The starting design was a 75-residue minibinder that laid its second helix along a largely helical, leucine-rich surface of the target, a bacterial DUF3597 domain-containing protein.

Target sequence: MLNDLAAKNPQQLNWRTSIVDLLKLLDLDSSLHARQGLADELHYTGDKNDSASMNIWLHKQVIKKLEENGGKVPADLKD

Starting binder: SDPINYEDFSEENYKILKALKNGDTEGLTIADLIVLGILGYFKYMPQGKPEEFKAFMRVIKKAIKRVKERKAAQQ

This is the structural model for those sequences.
């Protein structure tokens, strides 16, 4: 599945598990510099040179913040 | 004109979006703005409204730029 789709679909983004793909989905700056700035803002204490670990942590923080800032209410706009 | 329907968001996010429309980014972080972008994506894209999402994200991108400029000036 991934092999054949990835080669032909550059817009296939796994935003559920990837902060880079999430930022690309939103057409936002997904560069290493931008992610390191986000990590600093969120007070990441790990090694920013270990970008894989930093990215996983960043994604968790964004999802946590989404849930805290009413992810249920906007998803459930009943009107 | 403004294509964004701010009434479709939660009370907290609606207040933030109204402030952003006026250029006010006080107290906002880049993470806050990313979260708003996600909410906009799931509000507009499943409804087949990609142009509305793009307009929404133009507001978010301007806000991100203002926040980054403010933080740079504080150094």
């Amino acid at each position: 599945m991934l092999n054949d789709l990835a080669a032909k679909n550059p817009q296939q983004l796994n935003w559920r598990t990837s902060i880079v793909d999430l930022l690309k989905l939103l057409d936002l700056d997904s560069s290493l510099h931008a992610r390191q700035g986000l990590a600093d803002e969120l007070h990441y204490t790990g090694d920013k040179n270990d970008s894989a670990s930093m990215n996983i942590w960043l994604h968790k923080q964004v999802i946590k913040k989404l849930e805290e800032n009413g992810g249920k209410v906007p998803a459930d706009l009943k009107d | 004109s403004d294509p964004i329907n701010y009434e479709d968001f939660s009370e907290e996010n609606y207040k933030i979006l109204k402030a952003l429309k006026n250029g006010d980014t006080e107290g906002l972080t880049i993470a806050d703005l990313i979260v708003l972008g996600i909410l906009g994506y799931f509000k507009y894209m499943p409804q087949g409204k990609p142009e509305e999402f793009k307009a929404f994200m133009r507001v978010i991108k301007k806000a991100i730029k203002r926040v980054k400029e403010r933080k740079a000036a504080q150094q």

On the binder's helix 2, I30, A31, I34, V35, I38, L39 and Y41 met target leucines, while F42 rested against target W15. Near the start of that helix, binder T29 and the backbone of I30 and A31 hydrogen-bonded to target E41, and binder D32 paired with target K65. Helix 3 covered target L26, D27 and L28.

All structures and binding effects here were computed, and only experiments could confirm them. Each mutant was compared with its parent, the best design up to that point, and all mutations were in the binder.

## Mutant 1: S10→D and F42→Y

S10 lay in a loop without a stable target contact, and F42 touched target W15. Predicted binding after these mutations was on par with that of the parent, which was kept. D10 formed a salt bridge with target K72, Y42 added a hydrogen bond to target W15, and the binder shifted. Repulsion between D10 and nearby target D76 may have offset the gains.

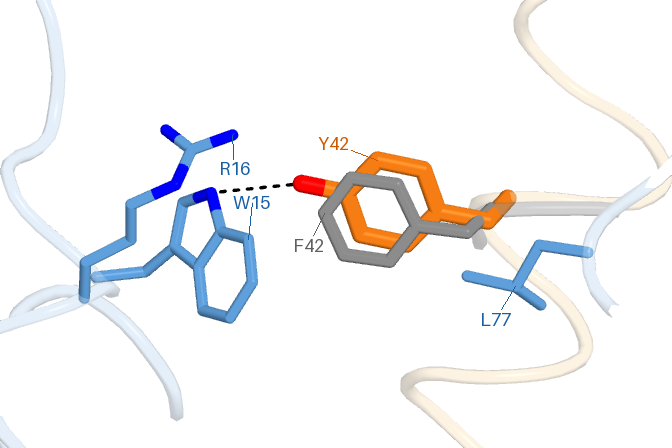
F42→Y beside target W15, R16 and L77, with the old side chain gray, the new one orange and target residues blue. Dashes in these pictures mark polar contacts in a single prediction; the text follows the consensus of the predictions, so the two can differ.

## Mutant 2: I38→L and K71→Q

I38 sat against target L22 and L66, and K71 paired with target E41. As a result of the mutations, predicted affinity increased, and this mutant became the parent. Binder L38 kept both contacts and also reached target L26, while Q71 held target E41 through a hydrogen bond. Leucine branches farther from the backbone than isoleucine and may have fitted the leucine cluster better, though either mutation could have contributed.

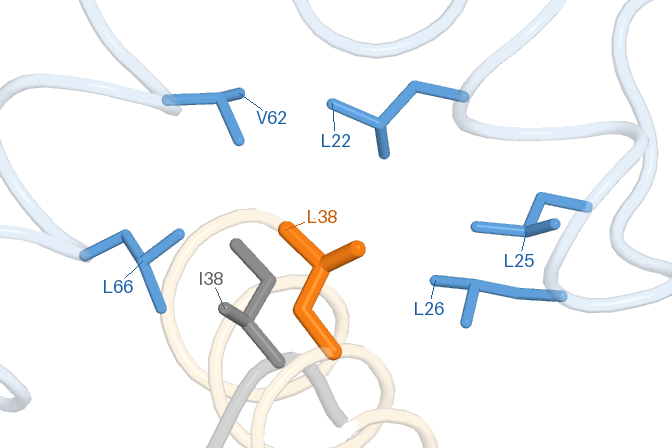
I38→L among target L22, L26 and L66.

## Mutant 3: G37→V and K61→A

G37 grazed target L26, while K61 lay across target D27 and L28, bonding to the aspartate's side chain and backbone. With these mutations, modelled binding suffered badly. V37 met target L26, and binder I34 and F42 gained contacts with target V62 and P74, respectively, but A61 reached nothing. Losing the long lysine, crowding the space glycine had left, or both could explain the drop.

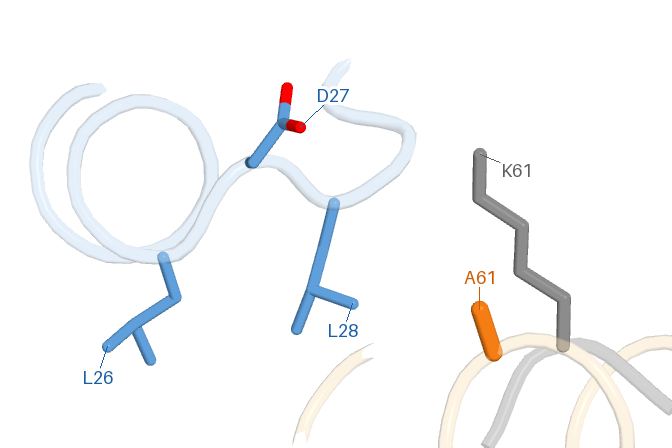
K61→A near target L26, D27 and L28.

## Mutant 4: I30→K and V35→F

I30 touched target L38 and E41, and V35 touched target K65, L66 and N69. The mutant behaved as a severely compromised binder in the prediction. K30 lost target L38, while F35 kept valine's neighbors. Binder T29 lost its hydrogen bond to target E41, and binder A31 and L38 parted from target K65 and L66. A charge beside a leucine and a bulky ring probably seated the helix less well.

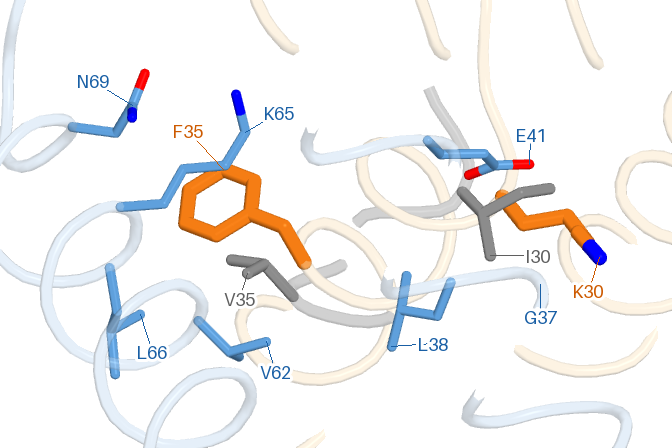
I30→K and V35→F with target L38, E41, K65, L66 and N69.

## Mutant 5: D2→P and F42→Q

D2 had no lasting target contact, and F42 leaned on target W15. Here the mutations raised predicted binding, and both were carried forward. Q42 lay against target K72 and hydrogen-bonded to its backbone, while P2 stayed out of the interface. A flexible amide may suit the backbone of this target loop, although an indirect effect of proline could not be excluded.

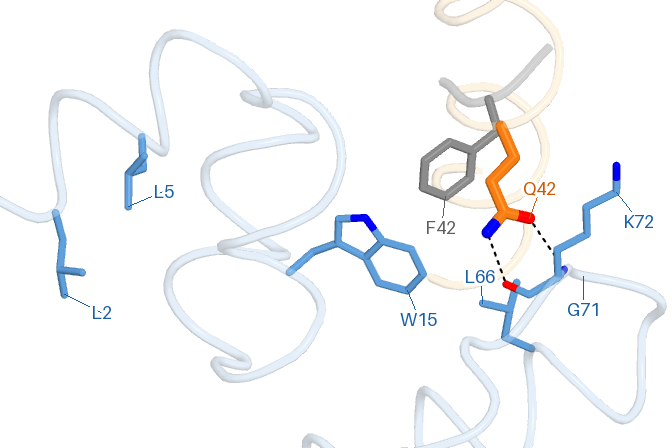
F42→Q near target W15, G71 and K72.

## Mutant 6: K61→R and K68→E

K61 engaged target D27 and L28, and in this parent K68 paired with target D29. Computed binding after the mutations matched that of the parent, which stayed. R61 kept the salt bridge and the leucine contact but lost the backbone hydrogen bond, and E68 found no partner. Arginine seemed an adequate substitute, and the bridge to target D29 appeared dispensable.

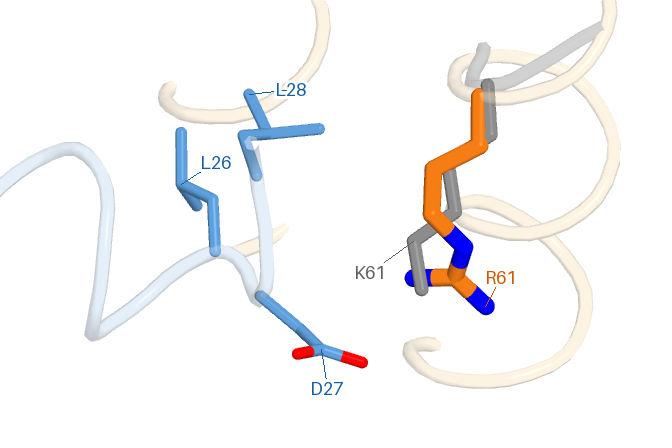
K61→R beside target L26, D27 and L28.

## Mutant 7: Y41→S and I64→A

Y41 covered target L25, and I64 touched target L28. As a result of shortening both, predicted affinity decreased. Neither new residue held a target contact. Binder F53 also left target L26, and K61 lost target L28 and its hydrogen bond to target D27. The small side chains probably left this hydrophobic stretch poorly covered.

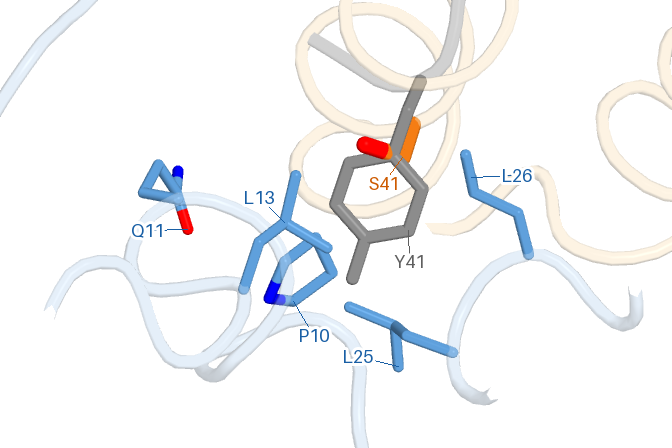
Y41→S near target L25 and L26.

## Mutant 8: I30→V and Y41→I

I30 met target L38 and E41, and Y41 met target L25. With this pair, modelled binding suffered. V30 preserved the isoleucine's contacts, and I41 touched target L5, L25 and L26, but binder F53 lost target L26. The rearrangement made position 41 the likelier cause.

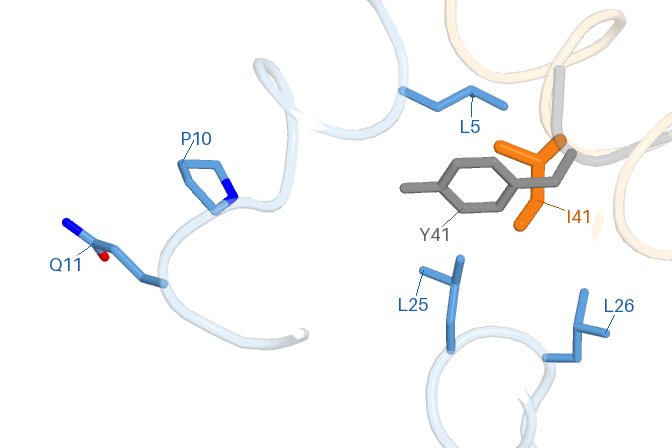
Y41→I with target L5, L25 and L26.

## Mutant 9: I64→V and Q71→I

I64 rested on target L28, and Q71 hydrogen-bonded to target E41. The mutant was predicted to behave as a binder equivalent to the parent and was not adopted. V64 only brushed target L28, I71 made no stable contact, and K61 lost its hydrogen bond to the backbone of target D27. These helix 3 interactions apparently contributed little.

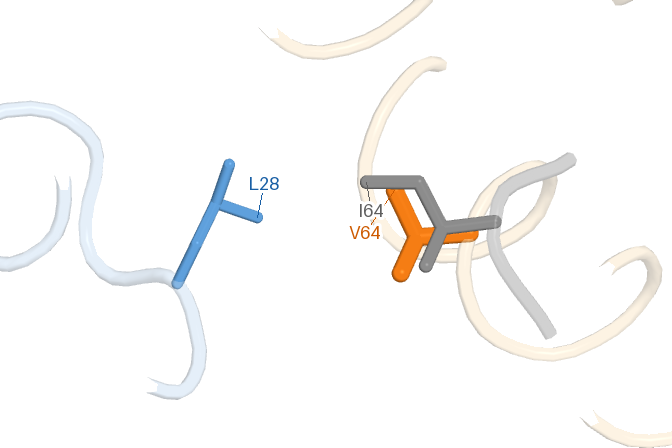
I64→V next to target L28.

## Mutant 10: Y41→I

Y41, which lay against target L25, was mutated alone. Here isoleucine lowered predicted binding. It touched target L2, L5, L25 and L26, yet binder F53 again lost target L26. Touching more residues did not ensure a better fit, and the flat tyrosine ring may have suited this surface better than a branched chain.

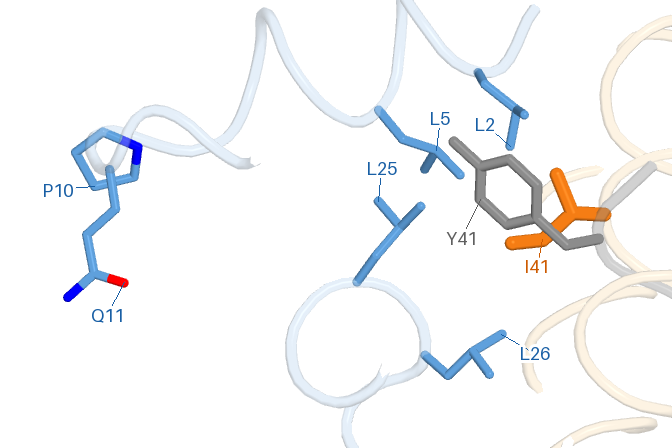
Y41→I among target L2, L5, L25 and L26.

## Mutant 11: Y14→Q

Y14, on helix 1, had no persistent contact with the target. Predicted binding after the mutation was better than that of the parent, so Q14 was carried forward. It made no stable contact either, while V35 slipped from target N69 and Q42 no longer lay against target K72. The contacts did not explain the gain.

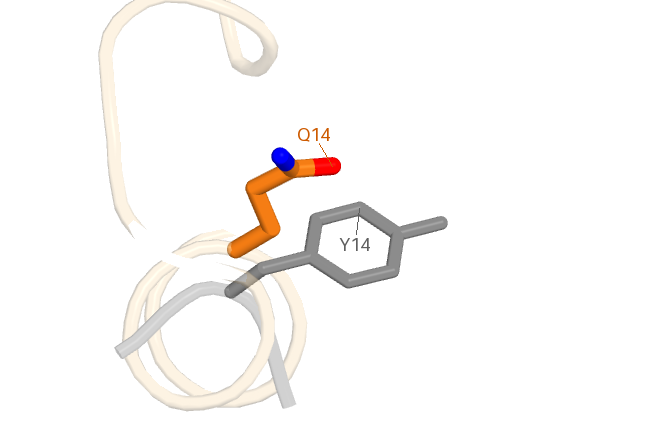
Y14→Q, with no target residue close enough to draw.

## Mutant 12: D8→L and N13→Q

Neither D8, in a loop, nor N13, on helix 1, engaged the target consistently. As a result of the mutations, computed affinity increased, giving a new parent. Q13 hydrogen-bonded to the backbone of target N69, and V35 and Q42 settled back against target N69 and K72. Glutamine's extra methylene plausibly supplied the reach, though L8, still off the interface, may have helped indirectly.

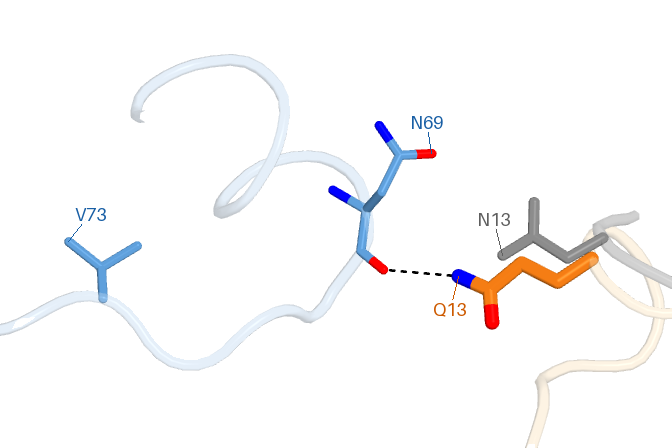
N13→Q near target N69 and V73.

## Mutant 13: I30→V and I64→T

I30 contacted target L38 and E41, and I64 contacted target L28. With these mutations, predicted binding was essentially unaffected, and the parent remained. V30 kept target L38 and the backbone hydrogen bond to target E41. T64 lost its contact, and K61 lost its hydrogen bond to target D27. A smaller branched hydrophobe seemed sufficient at position 30.

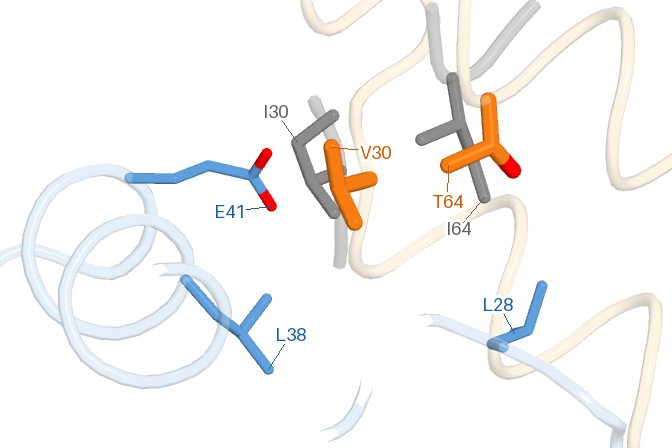
I30→V and I64→T with target L28, L38 and E41.

## Mutant 14: V35→Q and Q42→L

V35 nestled against target K65, L66 and N69, and Q42 bonded to the backbone of target K72. The mutant behaved as a compromised binder in the prediction. Q35 lost target N69, L42 traded target K72 for W15, the binder shifted, and its L38 left target L26. Both chemistries may have been mismatched, with an amide on a nonpolar patch and a leucine unable to make the hydrogen bond.

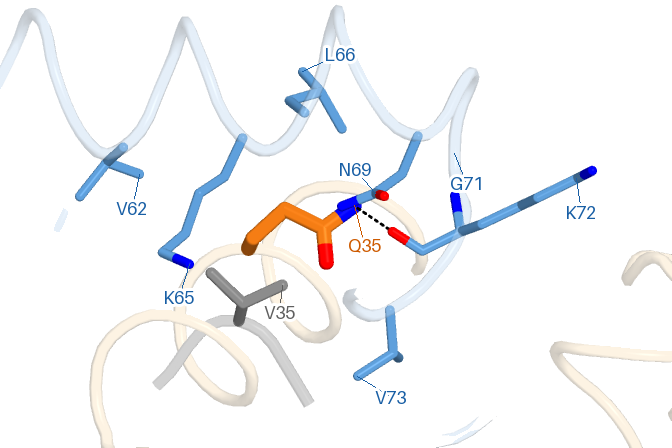
V35→Q beside target K65, L66 and N69.

## Mutant 15: Q13→D and A31→Y

Q13 bonded to the backbone of target N69, and A31 sat against target L42 and K65 while bonding to target E41. Here the mutations lowered modelled binding. D13 lost the hydrogen bond. Y31 added contacts with target Q61 and V62, including a hydrogen bond to the former's backbone, but I30 and V35 lost target L38 and N69, respectively. The ring may have displaced its neighbors, and aspartate cannot donate a hydrogen bond as glutamine can.

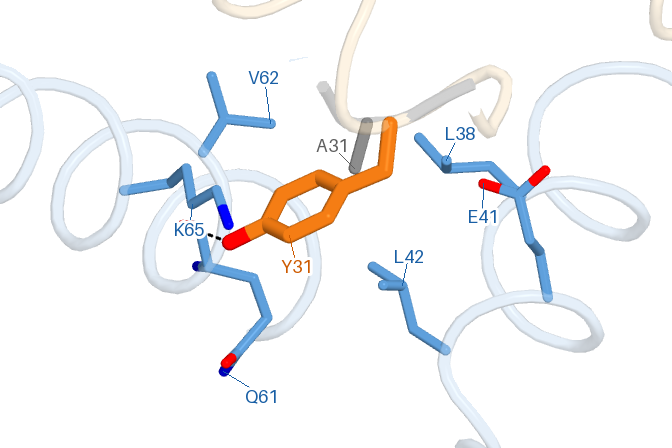
A31→Y among target L42, Q61, V62 and K65.

## Mutant 16: Q13→D and Y41→G

Q13 reached target N69, and Y41 covered target L25. Predicted binding after these mutations was worse than that of the parent. Neither replacement kept a target contact. Either loss could have been responsible, and glycine may also have loosened helix 2.

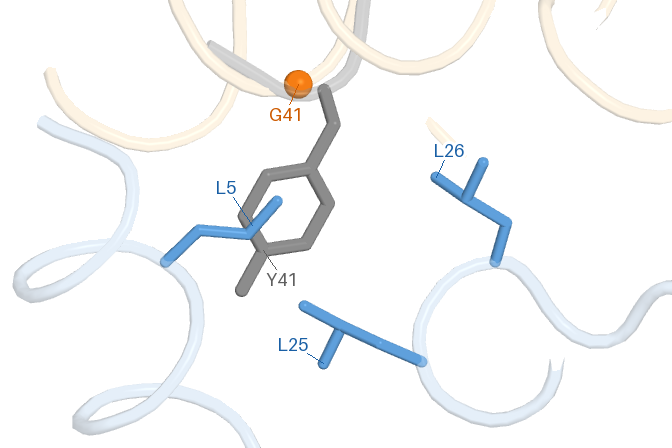
Y41→G near target L5, L25 and L26.

## Mutant 17: I34→P and L39→V

I34 lay against target L23 and L38, and L39 against target L66. As a result of the mutations, computed affinity decreased sharply. P34 touched target L23 and L28, and V39 only skimmed target L66 and N69. Binder I30 and A31 lost their backbone hydrogen bonds to target E41, and A31 left target K65. Proline lacks the amide hydrogen a helix uses and probably distorted this region, while the shorter valine may have added to the cost.

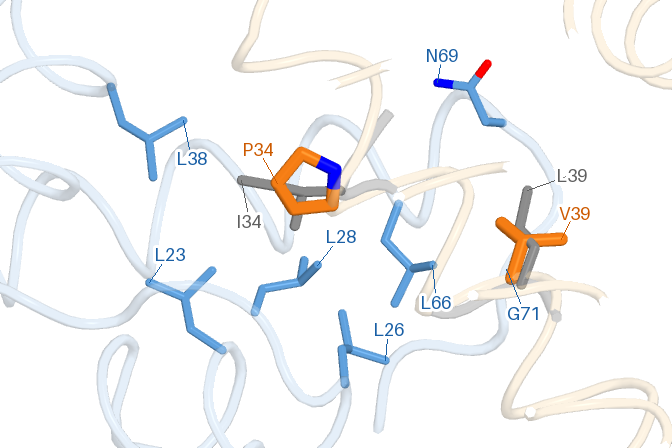
I34→P and L39→V with target L23, L28, L38, L66 and N69.

## Mutant 18: F9→Y

F9 occupied a loop and had no regular target partner. With the added hydroxyl, predicted binding suffered. Y9 had no partner either, so the contacts offered no explanation.

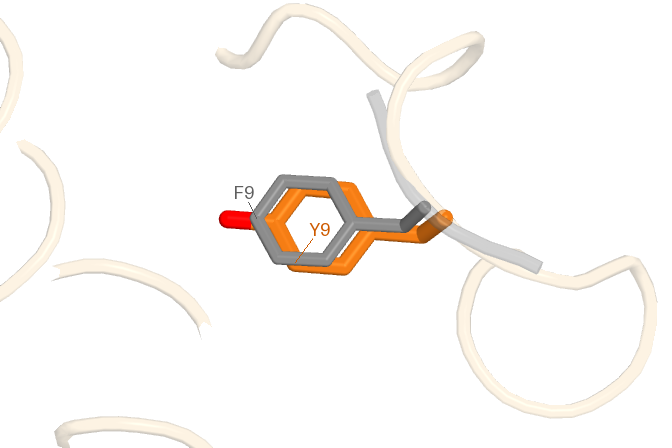
F9→Y, with no target residue near enough to show.

## Mutant 19: K61→L and I64→Y

K61 engaged target D27 and L28, and I64 shared that leucine. The mutant was predicted to behave much like the parent, which was retained. L61 gave up target D27 but kept target L28, Y64 spanned target L28 and D29, and A31 lost target L42. Nonpolar coverage may have compensated for the missing salt bridge.

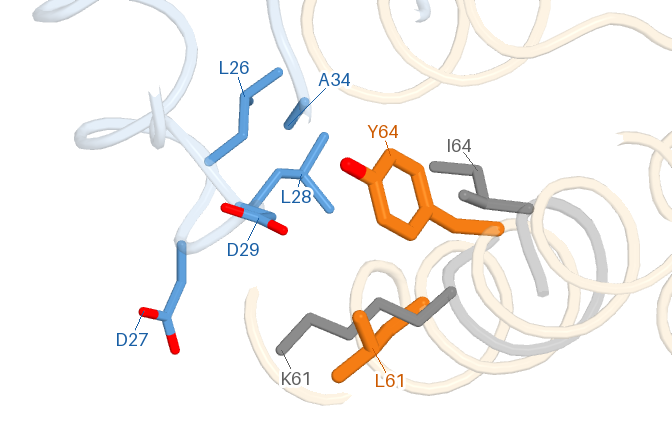
K61→L and I64→Y beside target D27, L28 and D29.

## The final design and what the target favored

Mutant 12 was the best design overall, with far better predicted binding than the start and a confidently modelled interface. It carried D2→P, D8→L, N13→Q, Y14→Q, I38→L, F42→Q and K71→Q.

Final binder: SPPINYELFSEEQQKILKALKNGDTEGLTIADLIVLGLLGYQKYMPQGKPEEFKAFMRVIKKAIKRVKERQAAQQ

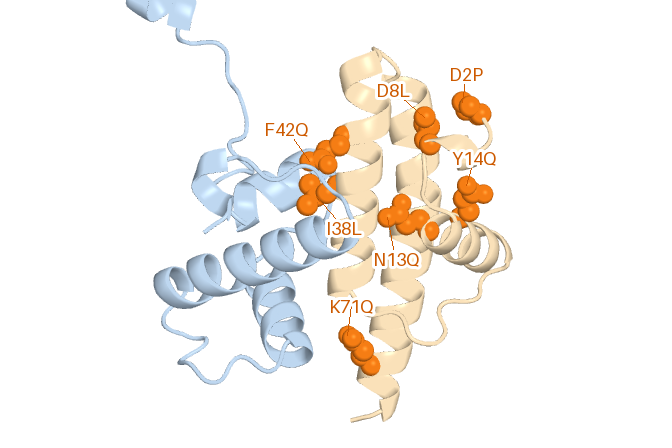
The final complex, with the target pale blue, the binder pale orange and side chains that differ from the start as orange spheres.

The predictions favored an intact helix 2 with closely fitting side chains facing the target's leucines: isoleucine or valine at binder position 30, alanine at 31, isoleucine at 34, valine at 35, leucine at 38 and 39, and tyrosine at 41. Around this core they favored polar links, with binder T29 and the start of the helix holding target E41, D32 pairing with target K65, and glutamines at 13 and 42 reaching the backbone of target N69 and K72. Helix 3 was more tolerant, accepting lysine, arginine or leucine at 61, each long enough to touch target L28, and varied residues at 64.

Most of these preferences were inferred from paired mutations. With that caveat, the predictions argued against proline at 34, a charge at 30, added bulk at 31, 35 or 37, aspartate at 13 and alanine at 61. Single mutations gave the clearest guidance: predicted binding favored glutamine over tyrosine at 14, phenylalanine over tyrosine at 9, and tyrosine over isoleucine at 41.